A loop glutamine stands out in this site on the APSES-type DNA-binding domain of Emericella nidulans StuA: both chains of the starting antibody Fv hydrogen-bond to it through their backbones. Every structure here is predicted, and every binding outcome is computed rather than measured.

Target: RVTATLWEDEGSLCYQVEAKGVCVARREDNGMINGTKLLNVAGMTRGRRDGILKSEKVRNVVKIGPMHLKGVWIPFDRALEFANKEKITDLLYPLFVQHISNLLYHP

Starting Fv: VH: EVQLVQSGAEVKKPGESLKISCKGSGYSFTNKYIGWVRQMPGKGLEWMGIISPFTGLTRYSPSFQGQVTISADKSITTAYLQWSSLKASDTAMYYCARSYLFDAFQYWGQGTLVTVSS VL: DIVMTQTPLSSPVTLGQPASISCRSSQSDPLARLLASYSWLQQRPGQPPRLLIYDISNRFSGVPDRFSGSGAGTDFTLKISRVEAEDVGVYYCMQSSFYLTTFGGGTKVEIK

Structure prediction before any mutation:
């Protein structure tokens, strides 16, 4: 199930999927995904997660704002590679669907 | 309105370098990817690769990895395709096309004909 | 590598009659198929390609309703209910994903 919120600080819509109690977001404006939250779904230790994310060539660190939006944001395809490697893509797959807005939950 | 305007036709000799351009307008550059597609005379379409001009993230078809360079300048909303050393077999029409992430190409440039002959 | 196998290669059609074009993806992984996008392009003579159908069955803006797409699993179909003179050209299916984008070999639609 996909939900959306407006990220006012960045002026971008964010799509969200929850897995294993962790909310993982994809921002609409550039397709980046919160890699910190993604790797939390994988159950990584903080040290391993932080080491992996620090080595990413393209990343954006968000330190202020809502909890589920804080973290290290990485490109869509890097996030999908991590999800595949950690075998959590089936838990998060709506986040990676090309036409994600078609999956929006409408109460 | 979305437009992709490509640089003009090129006539080159083998061994010369070339950089062709694709300038986008009418849309936000940040969540869009620009793909490059080759069409050799009388043949079908071949995907060469794709770039996010905002992040610089680039992916190449295995057939074109190492053969061309795809780049972008987000300040002028332009993507580029370049060769360091052209071959006669590079003679083709080259299209740029725009997608949201890795989705369908919704908008296409007019094409750039590149002719490489001795 | 993913192959999009397109049939027929040529489809001569009497004006006003239907045309049907088939495409098969070699992608065997169900999750990879779910994450990919499947579309149809039209290339009229001397023109760049244009998008007709995206996400299997959705017509892109400005595309006449005589064009329809369908598909399941690895098999996709483009139909033109009544071919008009302006429909002459080459039609391509396309599978796009973060891994790779692949075109079918093309189907030439022409008036006989």
């Amino acid at each position: 199930r996909v939900t959306a919120t407006l990220w006012e600080d960045e002026g971008s819509l964010c799509y969200q999927v929850e897995a294993k109690g962790v909310c993982v977001a994809r921002r609409e404006d550039n397709g980046m995904i919160n890699g910190t939250k993604l790797l939390n779904v994988a159950g990584m230790t903080r040290g391993r997660r932080d080491g992996i994310l620090k080595s990413e060539k393209v990343r954006n660190v968000v330190k202020i704002g809502p909890m589920h939006l804080k973290g290290v944001w990485i490109p869509f395809d890097r996030a999908l590679e991590f999800a595949n490697k950690e075998k959590i893509t089936d838990l998060l797959y709506p986040l990676f669907v090309q036409h994600i807005s078609n999956l929006l939950y409408h109460p | 309105e979305v437009q992709l305007v490509q640089s003009g036709a090129e006539v080159k000799k083998p061994g010369e370098s070339l950089k062709i351009s694709c300038k986008g307008s009418g849309y936000s550059f940040t969540n869009k990817y620009i793909g490059w597609v080759r069409q050799m005379p009388g043949k079908g379409l071949e995907w060469m690769g794709i770039i996010s001009p905002f992040t610089g993230l680039t992916r190449y078809s295995p057939s074109f990895q190492g053969q061309v360079t795809i780049s972008a300048d987000k300040s002028i909303t332009t993507a580029y395709l370049q060769w360091s050393s052209l071959k006669a077999s590079d003679t083709a029409m080259y299209y740029c096309a725009r997608s949201y992430l890795f989705d369908a190409f919704q908008y296409w440039g007019q094409g750039t004909l590149v002719t490489v002959s001795s | 590598d993913i192959v999009m196998t397109q049939t027929p290669l040529s489809s001569p059609v009497t004006l006003g009659q239907p045309a049907s074009i088939s495409c098969r993806s070699s992608q065997s992984d169900p999750l990879a198929r779910l994450l990919a996008s499947y579309s149809w392009l039209q290339q009229r003579p001397g023109q760049p390609p244009r998008l007709l159908i995206y996400d299997i069955s959705n017509r892109f803006s400005g595309v006449p309703d005589r064009f329809s797409g369908s598909g399941a699993g690895t098999d996709f179909t483009l139909k033109i209910s009544r071919v008009e003179a302006e429909d002459v050209g080459v039609y391509y299916c396309m599978q796009s994903s973060f891994y790779l984008t692949t075109f079918g070999g093309g189907t030439k639609v022409e008036i006989k």

Binder residues carry HC or LC, for heavy or light chain, and unprefixed residues are the target's. Numbering is sequential along each chain. The glutamine is Q98, and the site also takes in H99, a helical face from F76 to N84, a patch around Y93, and the turn from R26 to G31. Each design edits the reference, the best design so far, and is compared with it.

## Design 1: HC F102P/D103S

HC F102P/D103S appears to impair predicted binding severely. In the reference, HC F102 lies against F76 and D77 and bonds to Q98 through its backbone, while HC D103 hydrogen-bonds to H99. The variant cannot be placed reliably. Proline lacks an amide hydrogen and may disrupt the Q98 bond, but neither edit is isolated.

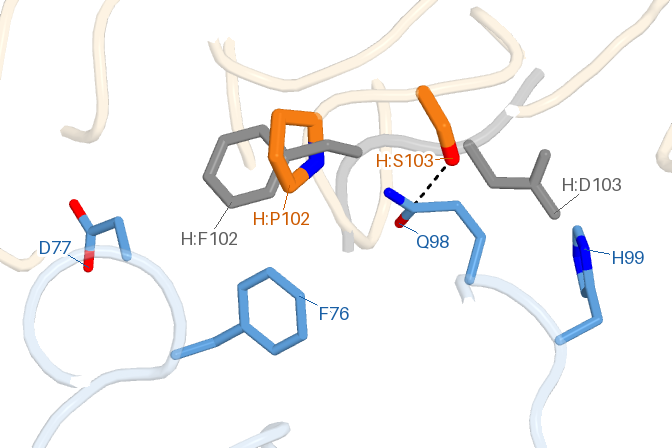
HC F102P/D103S, with old side chains gray, new ones orange, and target F76, D77, Q98 and H99 blue. Only one of the repeated predictions is pictured each time, with dashes for its possible hydrogen bonds; a bond that most other predictions lack is treated as absent in the text.

## Design 2: HC F102Y/D103S

With HC F102Y/D103S engineered in, the modelled Fv is probably a looser partner. Tyrosine keeps the ring's contacts and adds a hydrogen bond to D77, and serine still bonds to H99. These local contacts do not explain a decline, although LC Y99 loses its bond to N84 elsewhere.

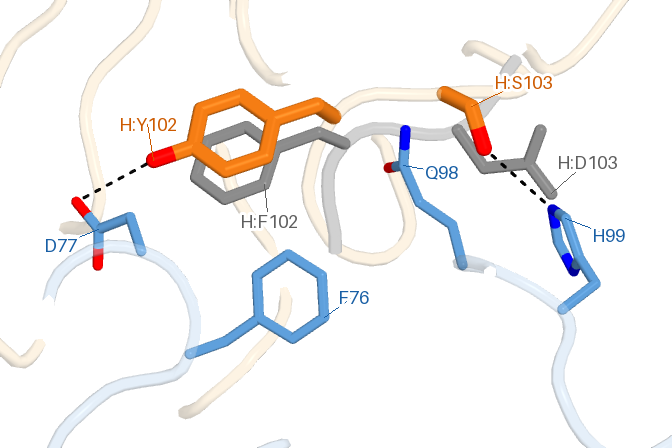
HC F102Y/D103S beside F76, D77, Q98 and H99.

## Design 3: LC F98P

On this prediction, LC F98P would make binding stronger. The CDR-L3 phenylalanine touches D77, L80 and E81, whereas proline touches only L80, joined there by LC Y99. Keeping the hydrophobic contact while withdrawing a ring from two carboxylates may be the benefit. This becomes the reference.

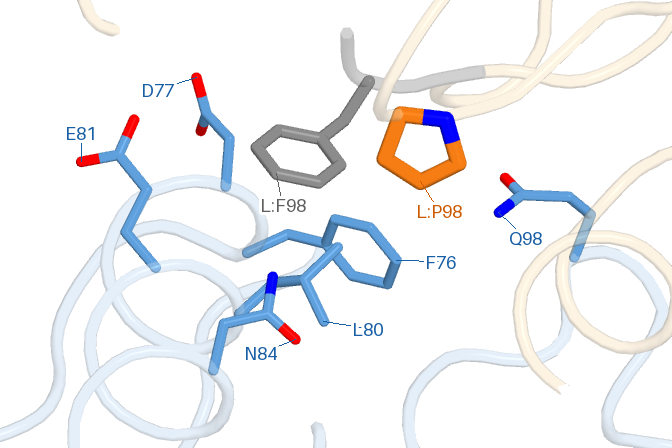
LC F98P beside D77, L80, E81 and N84.

## Design 4: HC L57F

HC L57F appears to have little effect on predicted binding. In CDR-H2, leucine rests on P75 and D77, and phenylalanine on D77 and E81. The exchange looks even, and the reference stands.

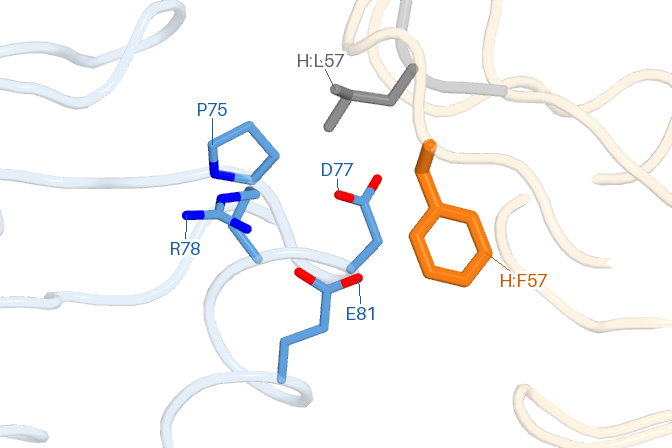
HC L57F beside P75, D77 and E81.

## Design 5: HC T55S/L57F

If HC T55S/L57F is built in, the target is expected to find the Fv a slightly tighter partner. Serine gives up threonine's contact with V58, keeps P75 and gains a hydrogen bond to D77. Phenylalanine sits as in design 4, where it is neutral alone, so the serine plausibly tips the balance. Both edits carry forward.

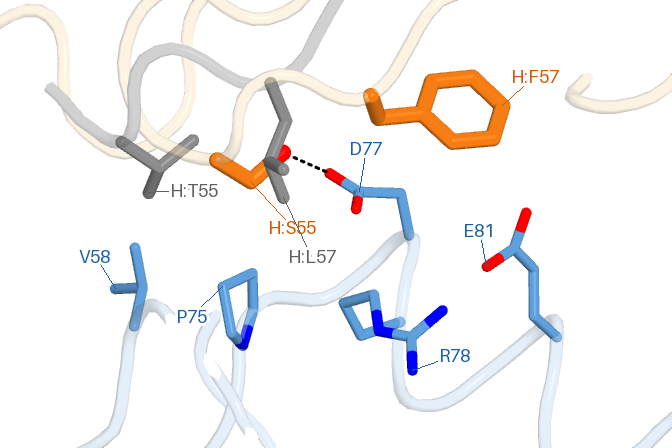
HC T55S/L57F beside V58, P75, D77 and E81.

## Design 6: HC D103G/A104P

On this prediction, HC D103G/A104P would weaken binding. Glycine loses the aspartate's bond to H99 and only grazes Q98, while HC position 104 has no lasting target contact as either residue. The cost could lie in the lost bond or in proline constraining CDR-H3.

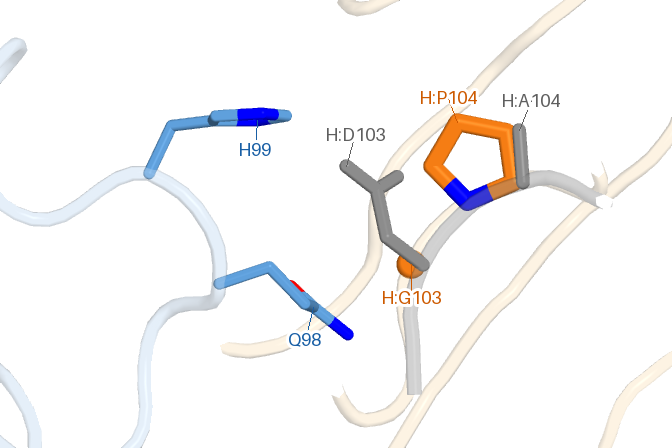
HC D103G/A104P near Q98 and H99.

## Design 7: HC L101S/LC D55L

HC L101S/LC D55L appears to impair computed binding greatly. Serine trades hydrophobic contact with F76 for a hydrogen bond to Q98. The new CDR-L2 leucine stays against H99 but cannot make the aspartate's bond to N102. Either loss could matter.

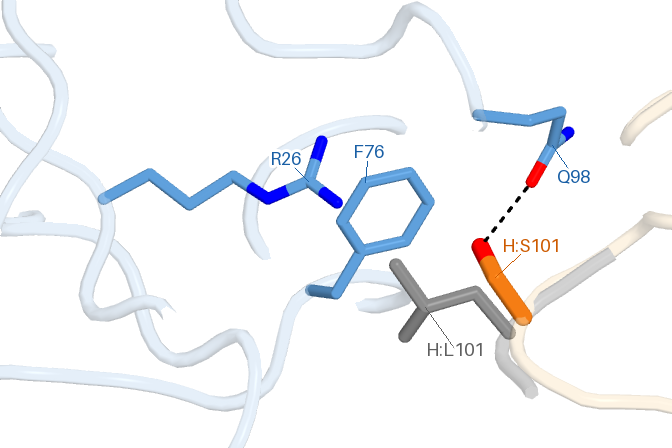
HC L101S beside R26, F76 and Q98.

## Design 8: HC T58I

With HC T58I, the Fv is predicted to be an essentially unchanged partner. Neither side chain steadily engages the target from this CDR-H2 position, which probably explains the tolerance. The edit is not kept.

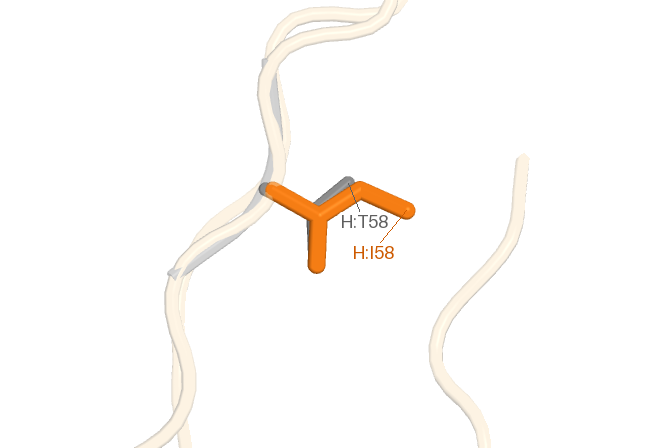
HC T58I, with no target residue near enough to draw.

## Design 9: HC D103G

On this prediction, HC D103G would leave binding about the same. The aspartate's bond to H99 goes, but LC D55 forms one, and the glycine backbone bonds to Q98. This suggests that design 6 suffers from its proline, alone or paired with glycine. The reference keeps aspartate.

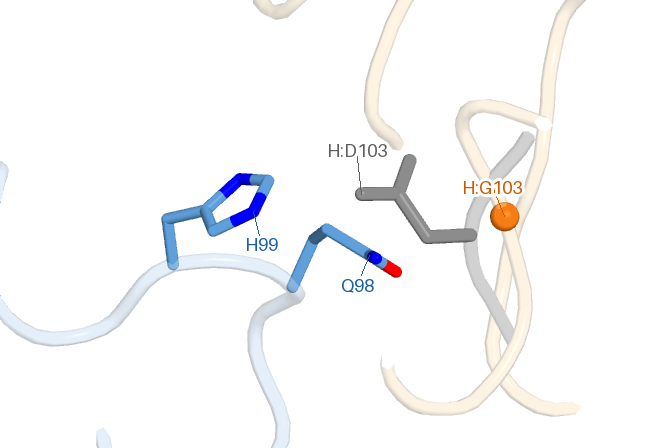
HC D103G beside Q98 and H99.

## Design 10: HC D103H/LC L31K

HC D103H/LC L31K appears to damage modelled binding badly. The reference sets HC D103 against Q98 and H99, and LC L31 against T89 and Y93. No trustworthy arrangement emerges for the variant, so crowding by histidine and an unwelcome lysine charge at Y93 both remain conjecture.

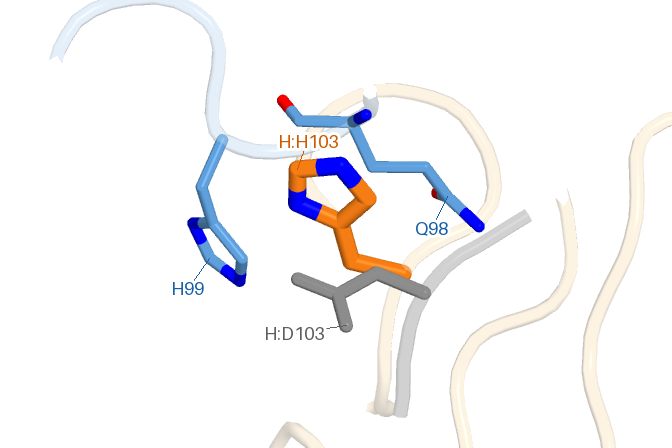
HC D103H beside Q98 and H99.

## Design 11: HC F102Y

If HC F102Y is introduced alone, the target is expected to find much the same partner. The F76 contact and backbone bond to Q98 persist. Tyrosine gains a hydrogen bond to D77 as HC S55 loses its own, so the two may cancel. The reference keeps phenylalanine.

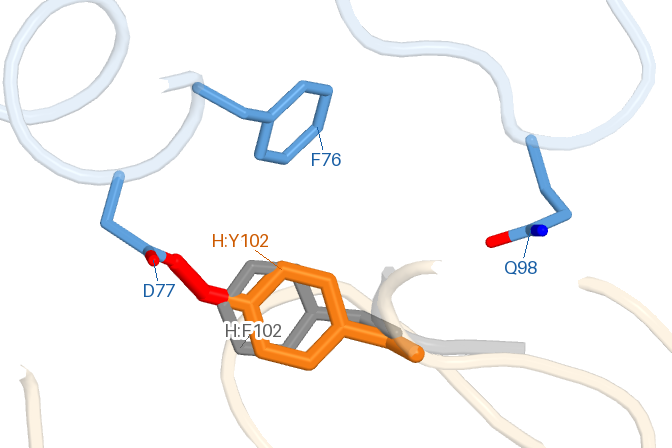
HC F102Y beside F76, D77 and Q98.

## Design 12: HC L101W

On this prediction, HC L101W would make binding far weaker. Leucine touches F76, and tryptophan also reaches R26, N30 and G31, while HC Y100 loses its bond to R26. The wider contact probably reflects an indole too large for the space.

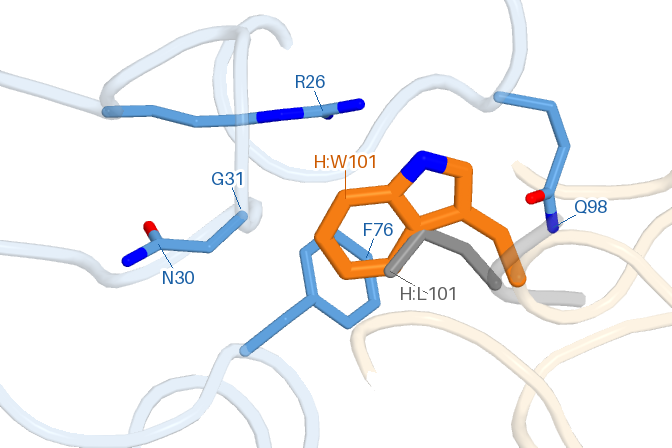
HC L101W among R26, N30, G31 and F76.

## Design 13: LC D55Q

LC D55Q appears to impair predicted binding. Glutamine stays against H99 and hydrogen-bonds to it, but the bond to N102 disappears, as it does with leucine in design 7. A short carboxylate seems better matched to this pair of polar residues.

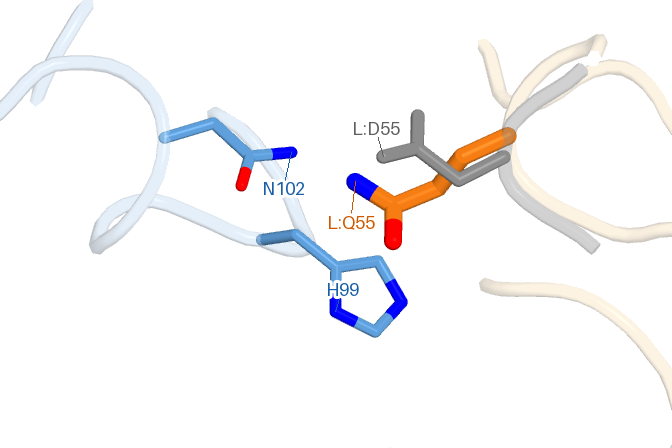
LC D55Q beside H99 and N102.

## Design 14: HC F54V

With HC F54V engineered in, the Fv is predicted to be a looser partner. The CDR-H2 ring covers M32, V58 and P75, whereas valine only brushes V58. It apparently gives up hydrophobic packing without enough in return.

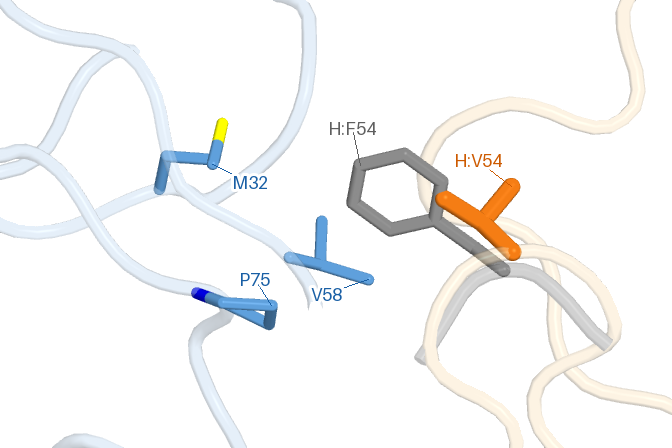
HC F54V near M32, V58 and P75.

## Design 15: HC F54G

On this prediction, HC F54G would strengthen binding. Glycine leaves the same patch and hardly reaches V58, so its own contacts do not explain the contrast with valine. Elsewhere, HC Y100 gains packing against E28, and HC L101 against G31. Glycine may let the loop settle in a way that neither phenylalanine nor branched valine allows. This becomes the reference.

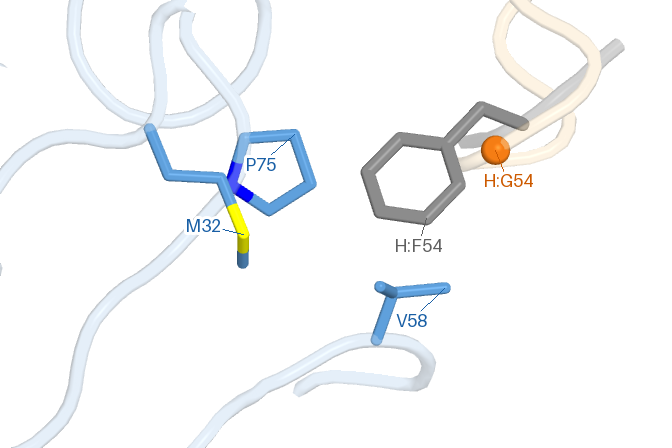
HC F54G near M32, V58 and P75.

## Design 16: HC F57L

HC F57L appears to have no real effect on computed binding. Both side chains lie against D77, suggesting again that the ring adds little. The reference is unchanged.

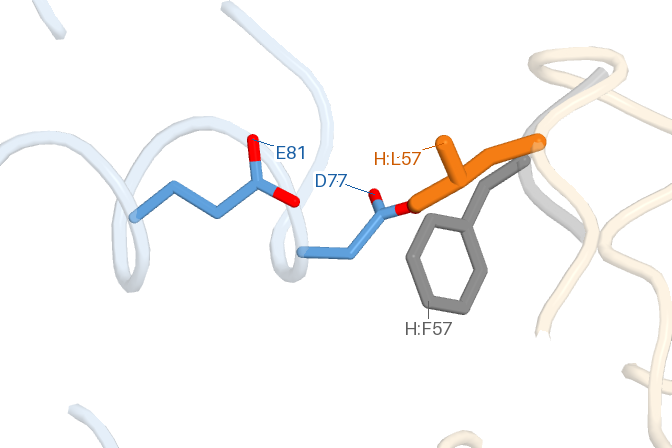
HC F57L beside D77 and E81.

## Design 17: LC S37T

If LC S37T is built in, the target is expected to find the Fv a looser partner. Both CDR-L1 residues touch Q98, but with threonine HC Y100 loses its R26 bond and E28 packing, and HC L101 leaves G31. The extra methyl may nudge CDR-H3 out of place.

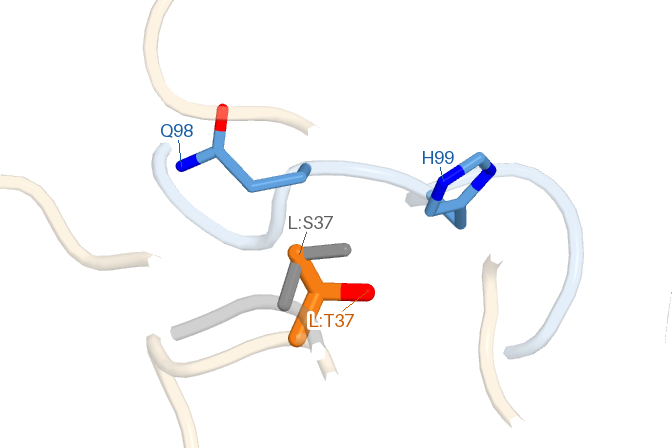
LC S37T beside Q98 and H99.

## Design 18: HC F57H/LC D55L

On this prediction, HC F57H/LC D55L would make binding weaker. Where phenylalanine touches only D77, histidine bonds to it and also reaches V58, P75 and R78. Leucine again keeps H99 and forfeits the N102 bond. Design 13 makes that loss the likelier cause, though neither edit is tested alone.

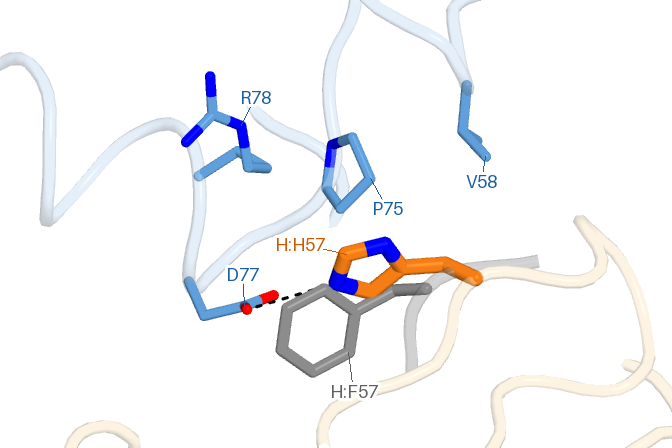
HC F57H beside V58, P75, D77 and R78, with the old binder laid onto the new pose.

## The final reference

Design 15 ranks best overall. It carries HC F54G/T55S/L57F and LC F98P, and its predicted binding is far better than the starting Fv's, with a confidently modelled interface.

Final Fv: VH: EVQLVQSGAEVKKPGESLKISCKGSGYSFTNKYIGWVRQMPGKGLEWMGIISPGSGFTRYSPSFQGQVTISADKSITTAYLQWSSLKASDTAMYYCARSYLFDAFQYWGQGTLVTVSS VL: DIVMTQTPLSSPVTLGQPASISCRSSQSDPLARLLASYSWLQQRPGQPPRLLIYDISNRFSGVPDRFSGSGAGTDFTLKISRVEAEDVGVYYCMQSSPYLTTFGGGTKVEIK

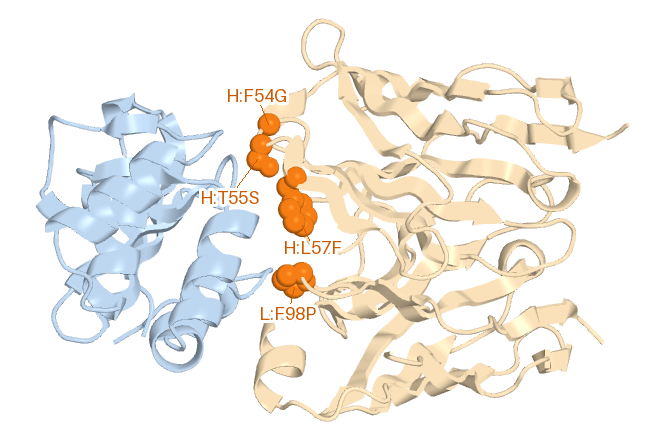
The final complex, with the target pale blue, the binder pale orange and side chains that differ from the start as orange spheres.

## What the target wants

The predictions favor a core built around F76, Q98 and H99. F76 suits a medium hydrophobic side chain at HC L101 and an aromatic at HC F102, where tyrosine also serves. The backbones of HC F102 and LC L35 hold Q98, with the small LC S37 alongside. LC D55 is best left as an aspartate reaching H99 and N102, whereas HC D103 can lose its side chain.

At the edges, the models prefer compact residues: HC G54, HC S55 bonding to D77, and LC P98 against L80. HC position 57 accepts leucine or phenylalanine. HC Y100 at R26 and E28, and LC L31 and LC L34 on Y93, also support the modelled interface, though none is edited alone.

The predictions argue against tryptophan at HC 101, branching as in HC V54 or LC T37, and replacing LC D55. Prolines in CDR-H3 and lysine at LC 31 also warrant caution, though that evidence comes only from paired edits.